Biochemist: The target is the DUF7770 domain-containing protein from Ceratobasidium sp. AG-Ba, and the binder is a 65-residue minibinder.
Target sequence: MFNSTIDNLGLDWFDRDRVVQRVLIFGSPIPGTSVLHWRILLNIDFSGNQRSVLLDLNKGGAESRTGILLIKSVNYSTSQSAQTSFPFGVPGGITVGRFIDLVLGLKRNRYRFDSTGSGCRYWCWVVLSDFERAGFVASGSSAFFLQAIAGLAQDNPARYPIPAPEGSFYVSRFSYSE
Starting binder sequence: MEEYYRKVEEIDAKFLKELDEIIARNGGDPFSPKTLEEFDAASDVNGKALRDAKKAYLDSLKAQQ

Predicted structure:
């Protein structure tokens, strides 16, 4: 049985060296619920050769609340399934690999959803805050995300719950070889 | 498949240990300029390790046809 918290099989090796042009955080409908599944795109190319790297924290199994961070190269700059999207500016010169490795170095792949299986929006906000603190996205980005969600919640509180459901970050429960 | 993901977790653990050491020797701030500079260097090593693990896995699939 596989129990890794990182799935990067779909990451093209050369995309790590490409410069991120924009960070996009977006929410897509979850069938059978009112809420959205929130994910991050590291946009590399917007033109006719659209290219991005997807950061998608998802459940590792139907009964598991343990997250698995999917890291995947994709050929789009926006998701067709997105109900809501928020772009965040990047100062320039910062590669996909630096974004990914900040996430891994801060152990953000080690996340457990709450008892209802929720927590992806909170996860995205934490990661955006890390990016901001590292200077990878524009100052004020994390506050803007919260303010924009609060505005949407007034019109649709079921889709945009306030406060965001929170999962928890953990130290590994599965010791690797010492 | 299981071997690949186990290898990825091993690489993750080594990378996190290295980053913990970087943070500690630079005053405990994961976001200081010096810490981030050293993260960048460690990121090259981590990237290569992940790339090599993926290549080995893909090569094993080709051997199976």
């Amino acid at each position: 049985m596989f129990n890794s918290t990182i799935d990067n099989l779909g990451l093209d090796w050369f995309d790590r060296d490409r410069v991120v042009q924009r960070v996009l955080i977006f929410g897509s409908p979850i069938p059978g619920t009112s809420v959205l599944h929130w994910r991050i795109l590291l946009n590399i190319d917007f033109s006719g050769n659209q290219r991005s790297v997807l950061l998608d924290l998802n459940k590792g199994g139907a009964e598991s609340r343990t997250g698995i961070l999917l890291i995947k190269s994709v050929n789009y700059s926006t998701s067709q399934s997105a109900q809501t999207s928020f772009p965040f500016g990047v100062p320039g010169g910062i590669t996909v690999g630096r974004f990914i490795d900040l996430v891994l170095g801060l152990k953000r792949n080690r996340y457990r959803f709450d008892s209802t299986g929720s927590g992806c929006r909170y996860w995205c906000w934490v990661v955006l805050s890390d990016f901001e603190r590292a200077g990878f996205v524009a100052s004020g980005s994390s506050a803007f995300f919260l303010q924009a969600i609060a505005g949407l919640a007034q019109d649709n509180p079921a889709r945009y719950p306030i406060p965001a459901p929170e999962g928890s970050f953990y130290v590994s429960r599965f010791s690797y070889s010492e | 498949m299981e071997e690949y993901y186990r290898k990825v977790e091993e690489i993750d653990a080594k990378f996190l240990k290295e980053l913990d050491e970087i943070i500690a020797r630079n005053g405990g701030d994961p976001f200081s300029p010096k810490t981030l500079e050293e993260f960048d260097a460690a990121s090259d090593v981590n990237g290569k390790a992940l790339r090599d693990a993926k290549k080995a896995y893909l090569d094993s699939l080709k051997a199976q046809q």
The structures and the binding outcomes we discuss all come from computation; none has been measured.

Biochemist: Would you expect Glu9 to Gln with Leu36 to Asp to loosen this binder's hold on the target?

Structural biologist: Yes, the prediction is much weaker binding, so the starting design stays the reference. Leu36, in helix 2, packs on the target's Ala134, while Glu9, in helix 1, only grazes the target's Asn3. The variant has no confidently modelled pose. A likely reason is that Asp puts a charge where a nonpolar side chain was packing, though the two substitutions aren't separated.

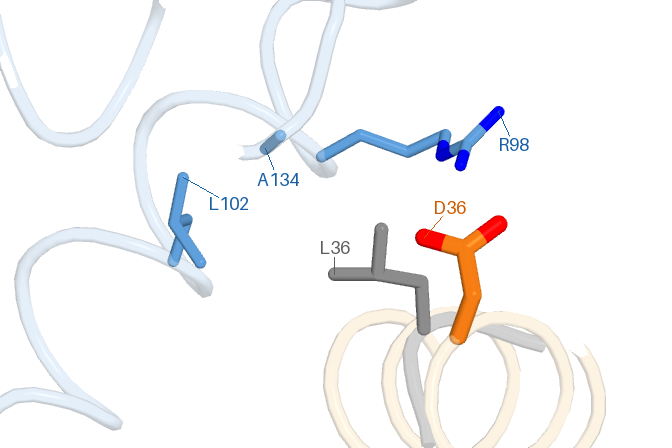
Leu36 to Asp on the earlier design's pose, old side chain gray, new one orange, and the target's Arg98, Leu102 and Ala134 blue. In every panel, a dashed line is a polar contact in that particular model; the text counts only contacts that most of the models share.

Biochemist: I'm deciding whether to order the Phe39 to Lys, Leu50 to Glu variant. Does it bind better or worse than the reference?

Structural biologist: Worse, by a wide margin in the predictions; the reference stands. Both residues are in helix 2. Phe39 packs on the target's Leu102, whereas Leu50 has no steady contact. No replacement contact can be read with confidence. Lysine's charge probably suits a leucine neighbor poorly, but Leu50 to Glu may contribute too.

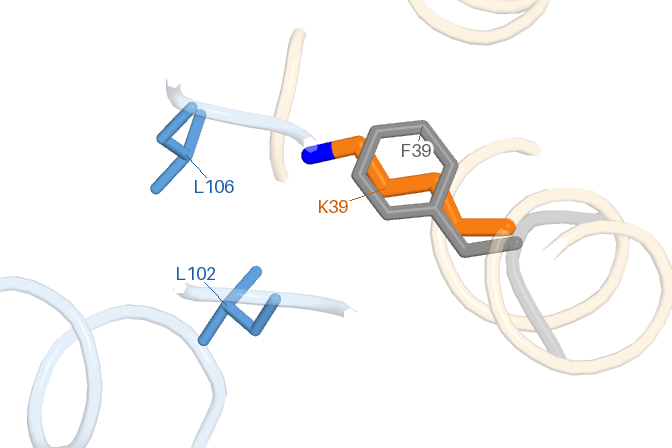
Phe39 to Lys on the earlier design's pose, with the target's Leu102 and Leu106.

Biochemist: What's the likely effect of Phe31 to Asn, Asp40 to Arg and Lys55 to Asn together?

Structural biologist: Likely a large loss in predicted binding, so nothing is carried forward. Phe31, in the loop between the helices, packs on the target's Leu106, Asp130, Arg133 and Ala134. Asp40 forms a salt bridge with the target's Arg98; Lys55 has no steady contact. The modelled pose is uncertain. Arg40 would set positive against positive at Arg98, a plausible part of the loss, alongside the missing aromatic ring.

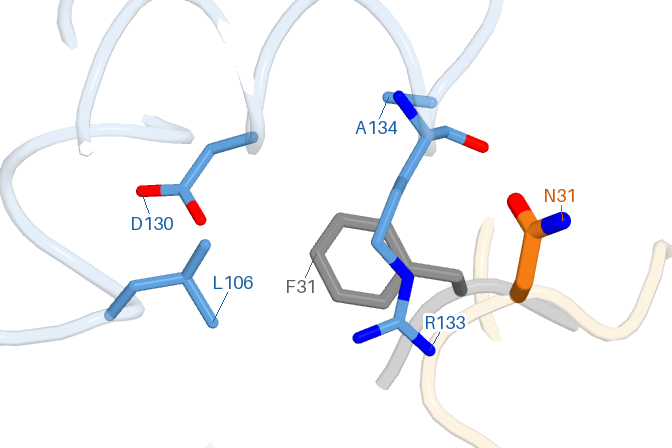
Phe31 to Asn on the earlier design's pose, with the target's Leu106, Asp130, Arg133 and Ala134.

Biochemist: How is the thermodynamic favourability of binding affected by Glu2 to Tyr, Asp20 to Met and Ser43 to Lys?

Structural biologist: It goes down sharply, as modelled, and the reference is unchanged. Asp20, in helix 1, has a salt bridge with the target's Lys107, which Met cannot form. Ser43, in helix 2, hydrogen-bonds to the target's Asp101, and its backbone does so to Arg16. Glu2 has no steady contact. The model gives no trustworthy pose for the variant, so the shares of the three substitutions stay unknown.

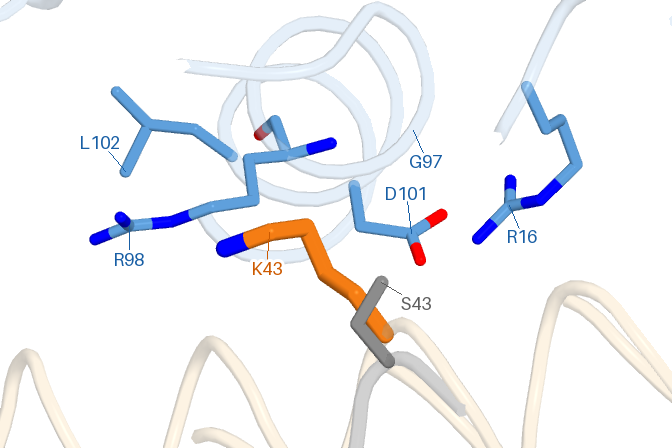
Ser43 to Lys on the earlier design's pose, with the target's Arg16, Gly97, Arg98, Asp101 and Leu102.

Biochemist: Does the set Glu9 to Leu, Leu19 to Val and Leu36 to Pro impair binding of this binder to the target?

Structural biologist: Yes, predicted binding is plainly impaired, and the reference holds. Leu19, in helix 1, packs on the target's Gly105, and Leu36 on Ala134; Glu9 merely brushes Asn3. What replaces those contacts is unclear. Proline is nonpolar but tends to disrupt helices, so it may be a poor fit at position 36, within helix 2.

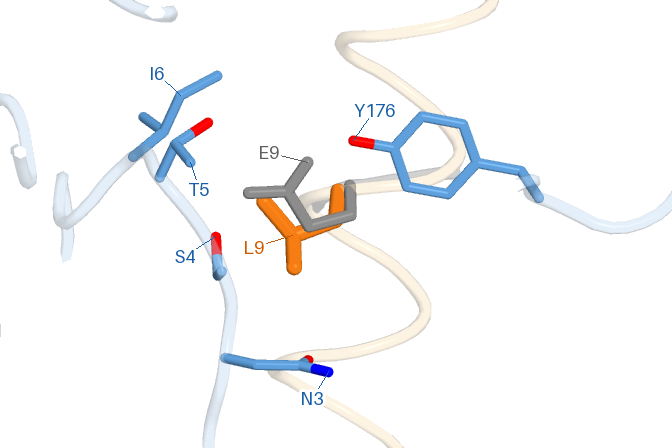
Glu9 to Leu on the earlier design's pose, with the target's Asn3, Ser4, Thr5, Ile6 and Tyr176.

Biochemist: Would you expect Glu9 to Phe, Phe31 to Tyr and Ser43 to Asp to loosen the hold?

Structural biologist: Yes, the computed loss is large, and all three are dropped. Phe31 sits against the target's Leu106, Asp130, Arg133 and Ala134, and Tyr adds a polar hydroxyl to that ring. Ser43 lies against the target's Asp101, so Asp43 probably brings like charges together. The pose is not confident, and the effects can't be divided.

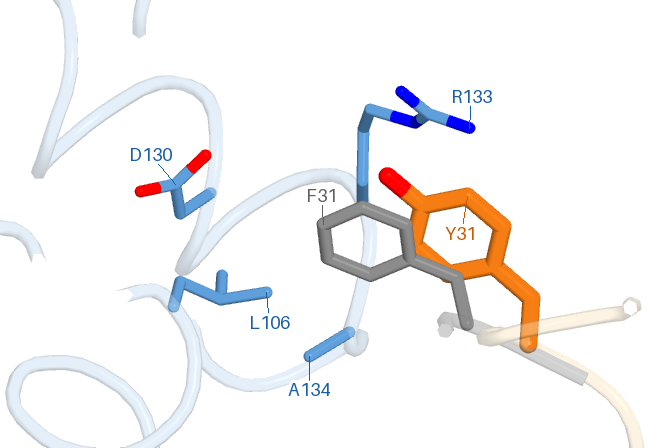
Phe31 to Tyr on the earlier design's pose, with the target's Leu106, Asp130, Arg133 and Ala134.

Biochemist: I'm considering ordering Leu36 to Met, Asn46 to Tyr and Gly47 to Lys, all in helix 2. Better or worse than the reference?

Structural biologist: Better, with a large predicted gain; all three are carried forward in a new reference. Met36 packs on the target's Arg98, Ala134 and Phe136, where Leu36 reached only Ala134. Asn46 hydrogen-bonds to Asp101; Tyr46 does so to Asn8 instead. Gly47 hardly meets Arg16, but Lys47 packs on Trp13 and Arg16 and forms a salt bridge with Asp17. The binder also shifts: Phe31 gains Leu102, while Phe39 loses it. The broader contacts at 36 and 47 may help, but no single substitution can be credited.

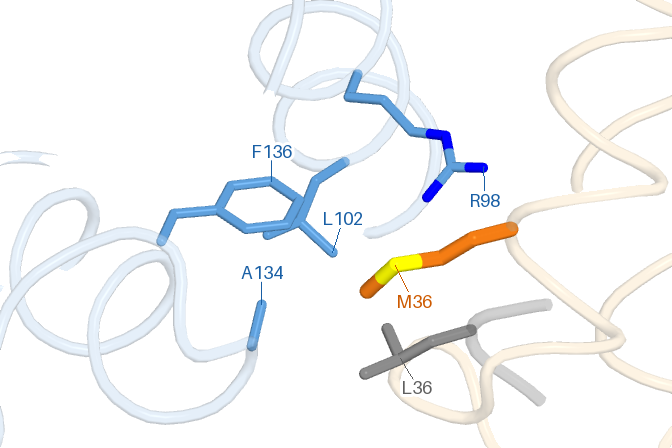
Leu36 to Met, with the target's Arg98, Leu102, Ala134 and Phe136.

Biochemist: What's the likely effect of Tyr5 to Leu with Leu19 to Arg, both in helix 1?

Structural biologist: Likely a large loss in binding, according to the model, so the new reference stays. In it, Tyr5 packs on the target's Leu9, and Leu19 on Leu104 and Gly105. The variant's contacts can't be trusted. Arg19 probably places an unwelcome charge beside Leu104, though losing the Tyr5 ring could matter as well.

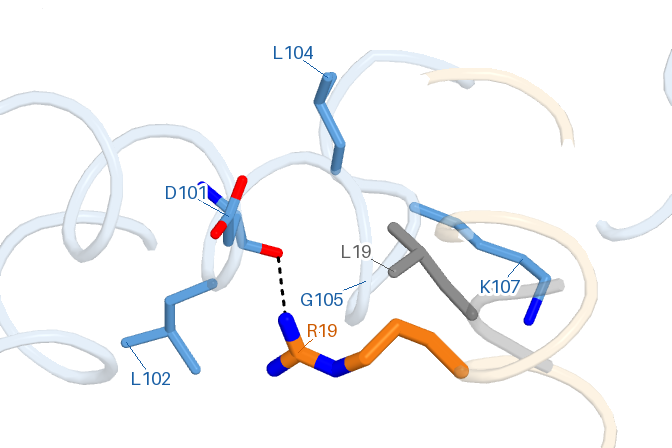
Leu19 to Arg, with the target's Asp101, Leu102, Leu104, Gly105 and Lys107.

Biochemist: How is the favourability of binding affected by Val8 to Leu, Met36 to Arg and Asp40 to Arg?

Structural biologist: It goes down, and the predicted drop is large; none is kept. Val8, in helix 1, packs on the target's Leu9. Met36 packs on Arg98, Ala134 and Phe136, and Asp40 has its salt bridge with Arg98. Two new arginines near Arg98 likely repel it, but the pose is too uncertain to confirm that.

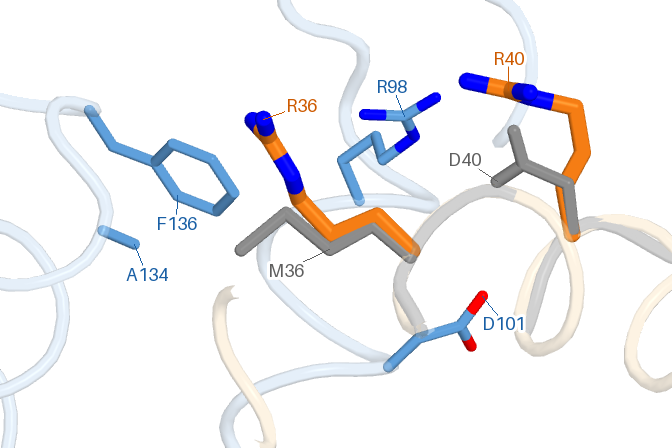
Met36 to Arg and Asp40 to Arg on the earlier design's pose, with the target's Arg98, Asp101, Ala134 and Phe136.

Biochemist: Does Leu19 to Asn with Leu50 to Trp impair binding?

Structural biologist: Yes, severely in the predictions, and the reference is kept. Here the contacts are readable. Asn19 keeps Gly105 but loses the target's Leu104, while residue 50 packs on Trp13 both before and after. Elsewhere, Tyr5 and Val8 lose Leu9, and Leu16 loses Leu104. Polar Asn is probably a weaker partner for Leu104, though Trp50 isn't cleared of blame.

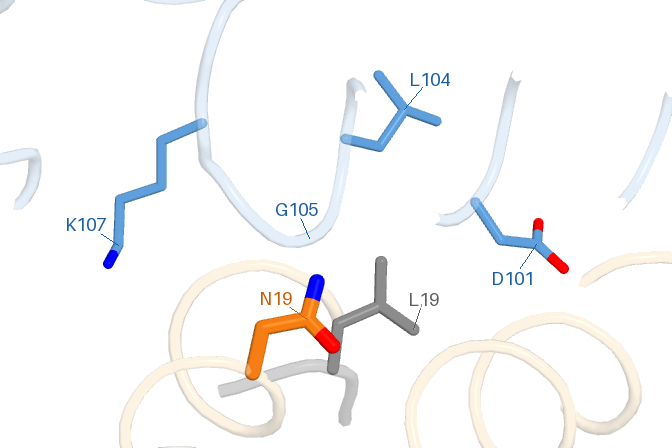
Leu19 to Asn, with the target's Asp101, Leu104, Gly105 and Lys107.

Biochemist: Would you expect Val8 to Tyr and Ser43 to Lys to loosen the hold?

Structural biologist: Yes, by a large predicted amount, so both are dropped. Val8 packs on the target's Leu9, and Ser43 hydrogen-bonds to Arg16. No reliable pose emerges. Lys43 would bring a positive charge toward Arg16, a likely problem, but Tyr8 is untested alone.

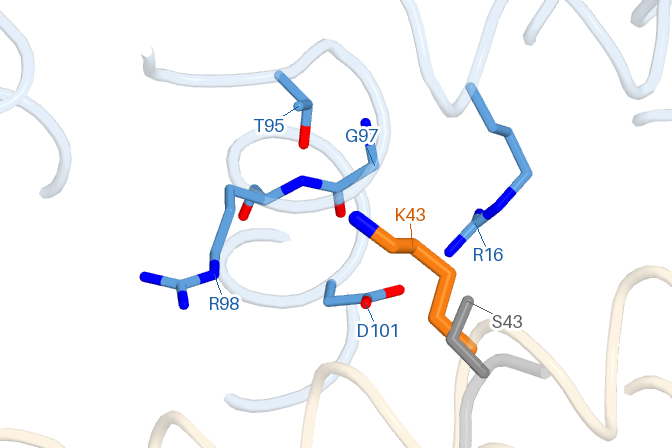
Ser43 to Lys on the earlier design's pose, with the target's Arg16, Thr95, Gly97, Arg98 and Asp101.

Biochemist: Should I order Val8 to Leu with Ala56 to Lys? Is it better or worse than the reference?

Structural biologist: Better, again by a large predicted margin; both substitutions join the reference. The contacts don't readily explain it. Leu8 touches the target's Leu9 only lightly, less than Val8 does, and residue 56, in helix 2, has no steady contact either way. Elsewhere, Asp12 gains a hydrogen bond to Ser4 and Phe39 packs on Gly105, while Lys47 loses its salt bridge with Asp17.

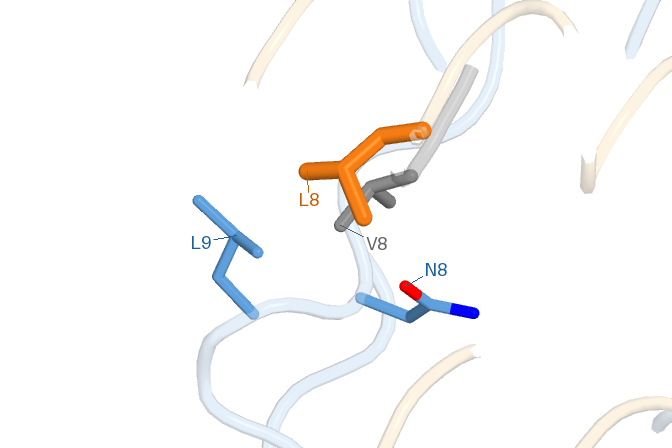
Val8 to Leu, with the target's Asn8 and Leu9.

Biochemist: What's the likely effect of Arg6 to Lys, Leu8 to Ala and Tyr46 to His?

Structural biologist: Likely no real change in predicted binding, so the reference remains. Arg6, in helix 1, packs on the target's Phe2, and Lys6 loses that contact. Ala8 only skims Asn8. Tyr46 packs on Trp13 and hydrogen-bonds to Asn8; His46 hydrogen-bonds to Arg16 instead. Glu9 loses its contacts with Phe2 and Asn3, while Tyr4 gains Asn8 and Leu9. These gains and losses may offset one another.

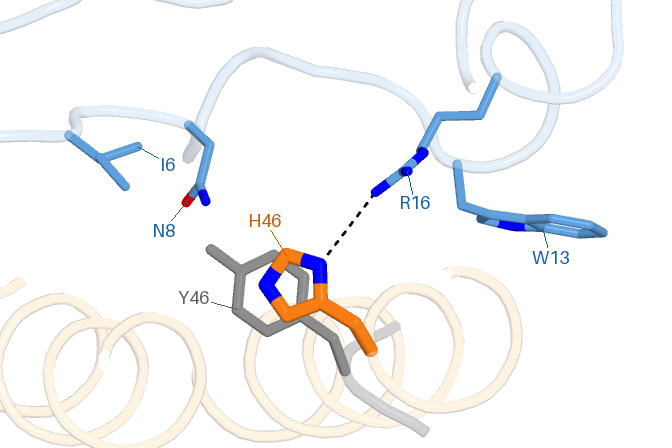
Tyr46 to His, with the target's Ile6, Asn8, Trp13 and Arg16.

Biochemist: How does Glu2 to Gln with Tyr46 to Ala affect the favourability of binding?

Structural biologist: It goes down a long way in the model, and neither is kept. Glu2 has only a marginal contact with the target's Phe2, which Gln2 loses. Ala46 has no steady contact, so Tyr46's packing on Trp13 and hydrogen bond to Asn8 both go. The binder shifts, and Glu9 loses Phe2 and Asn3. Losing the large, polar aromatic side chain is the likelier cause, though not an isolated one.

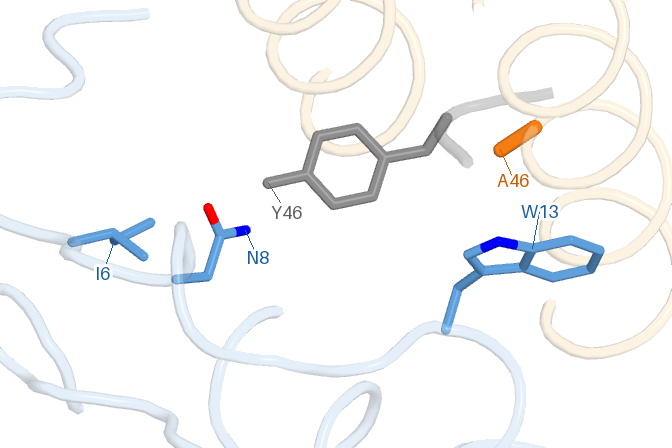
Tyr46 to Ala, with the target's Ile6, Asn8 and Trp13.

Biochemist: Does Arg6 to Trp with Phe31 to Leu impair binding?

Structural biologist: Yes, the predicted impairment is large, and the reference stands. Arg6 packs on the target's Phe2, and Phe31 on Leu102, Leu106, Asp130, Arg133 and Ala134. The model doesn't settle on a clear pose. Leu31 stays nonpolar but lacks the ring, which may be what this site misses; Trp6 could also be at fault.

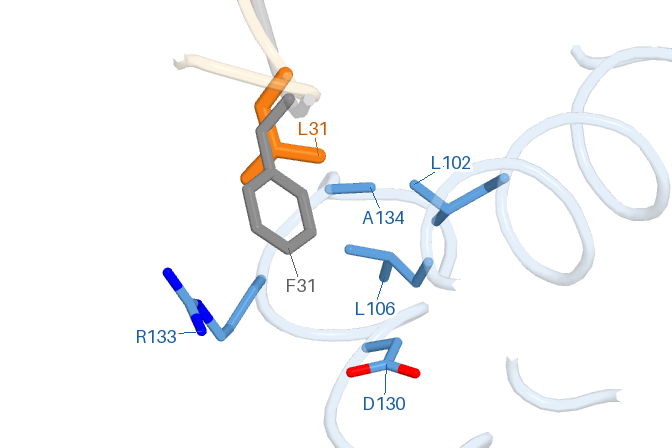
Phe31 to Leu on the earlier design's pose, with the target's Leu102, Leu106, Asp130, Arg133 and Ala134.

Biochemist: Which design is best overall, then?

Structural biologist: The one carrying Val8 to Leu, Leu36 to Met, Asn46 to Tyr, Gly47 to Lys and Ala56 to Lys. It is predicted to bind far better than the start, though whether it really binds is unknown.
Final binder sequence: MEEYYRKLEEIDAKFLKELDEIIARNGGDPFSPKTMEEFDAASDVYKKALRDAKKKYLDSLKAQQ

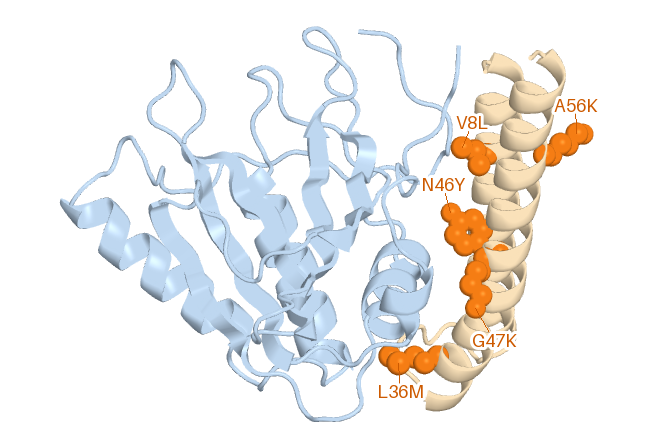
The whole final complex, target pale blue and binder pale orange, with the side chains that differ from the start as orange spheres.

Biochemist: What does this target want from a binder?

Structural biologist: The predictions favor a phenylalanine at 31, against the target's Leu102, Leu106 and Ala134; Asn, Tyr and Leu all appear in losing variants. They favor nonpolar side chains at 19 and 39, near Gly105, and a flexible nonpolar one at 36, where Met appears in a gain and Asp, Pro and Arg in losses. Charges matter too: an acid at 40 for Arg98, and one at 20 for Lys107. Position 43 seems to want a small polar residue such as Ser, since Lys and Asp both accompany losses. Position 46 appears to need a polar aromatic near Asn8 and Trp13: Tyr serves, His is tolerated, and Ala accompanies a loss. Position 8 looks more forgiving of small or medium nonpolar residues. What to avoid is positive charge facing Arg98 or Arg16, and charge in the nonpolar patches. Most of these substitutions were tested in combination, so each lesson is a lead, not a proof.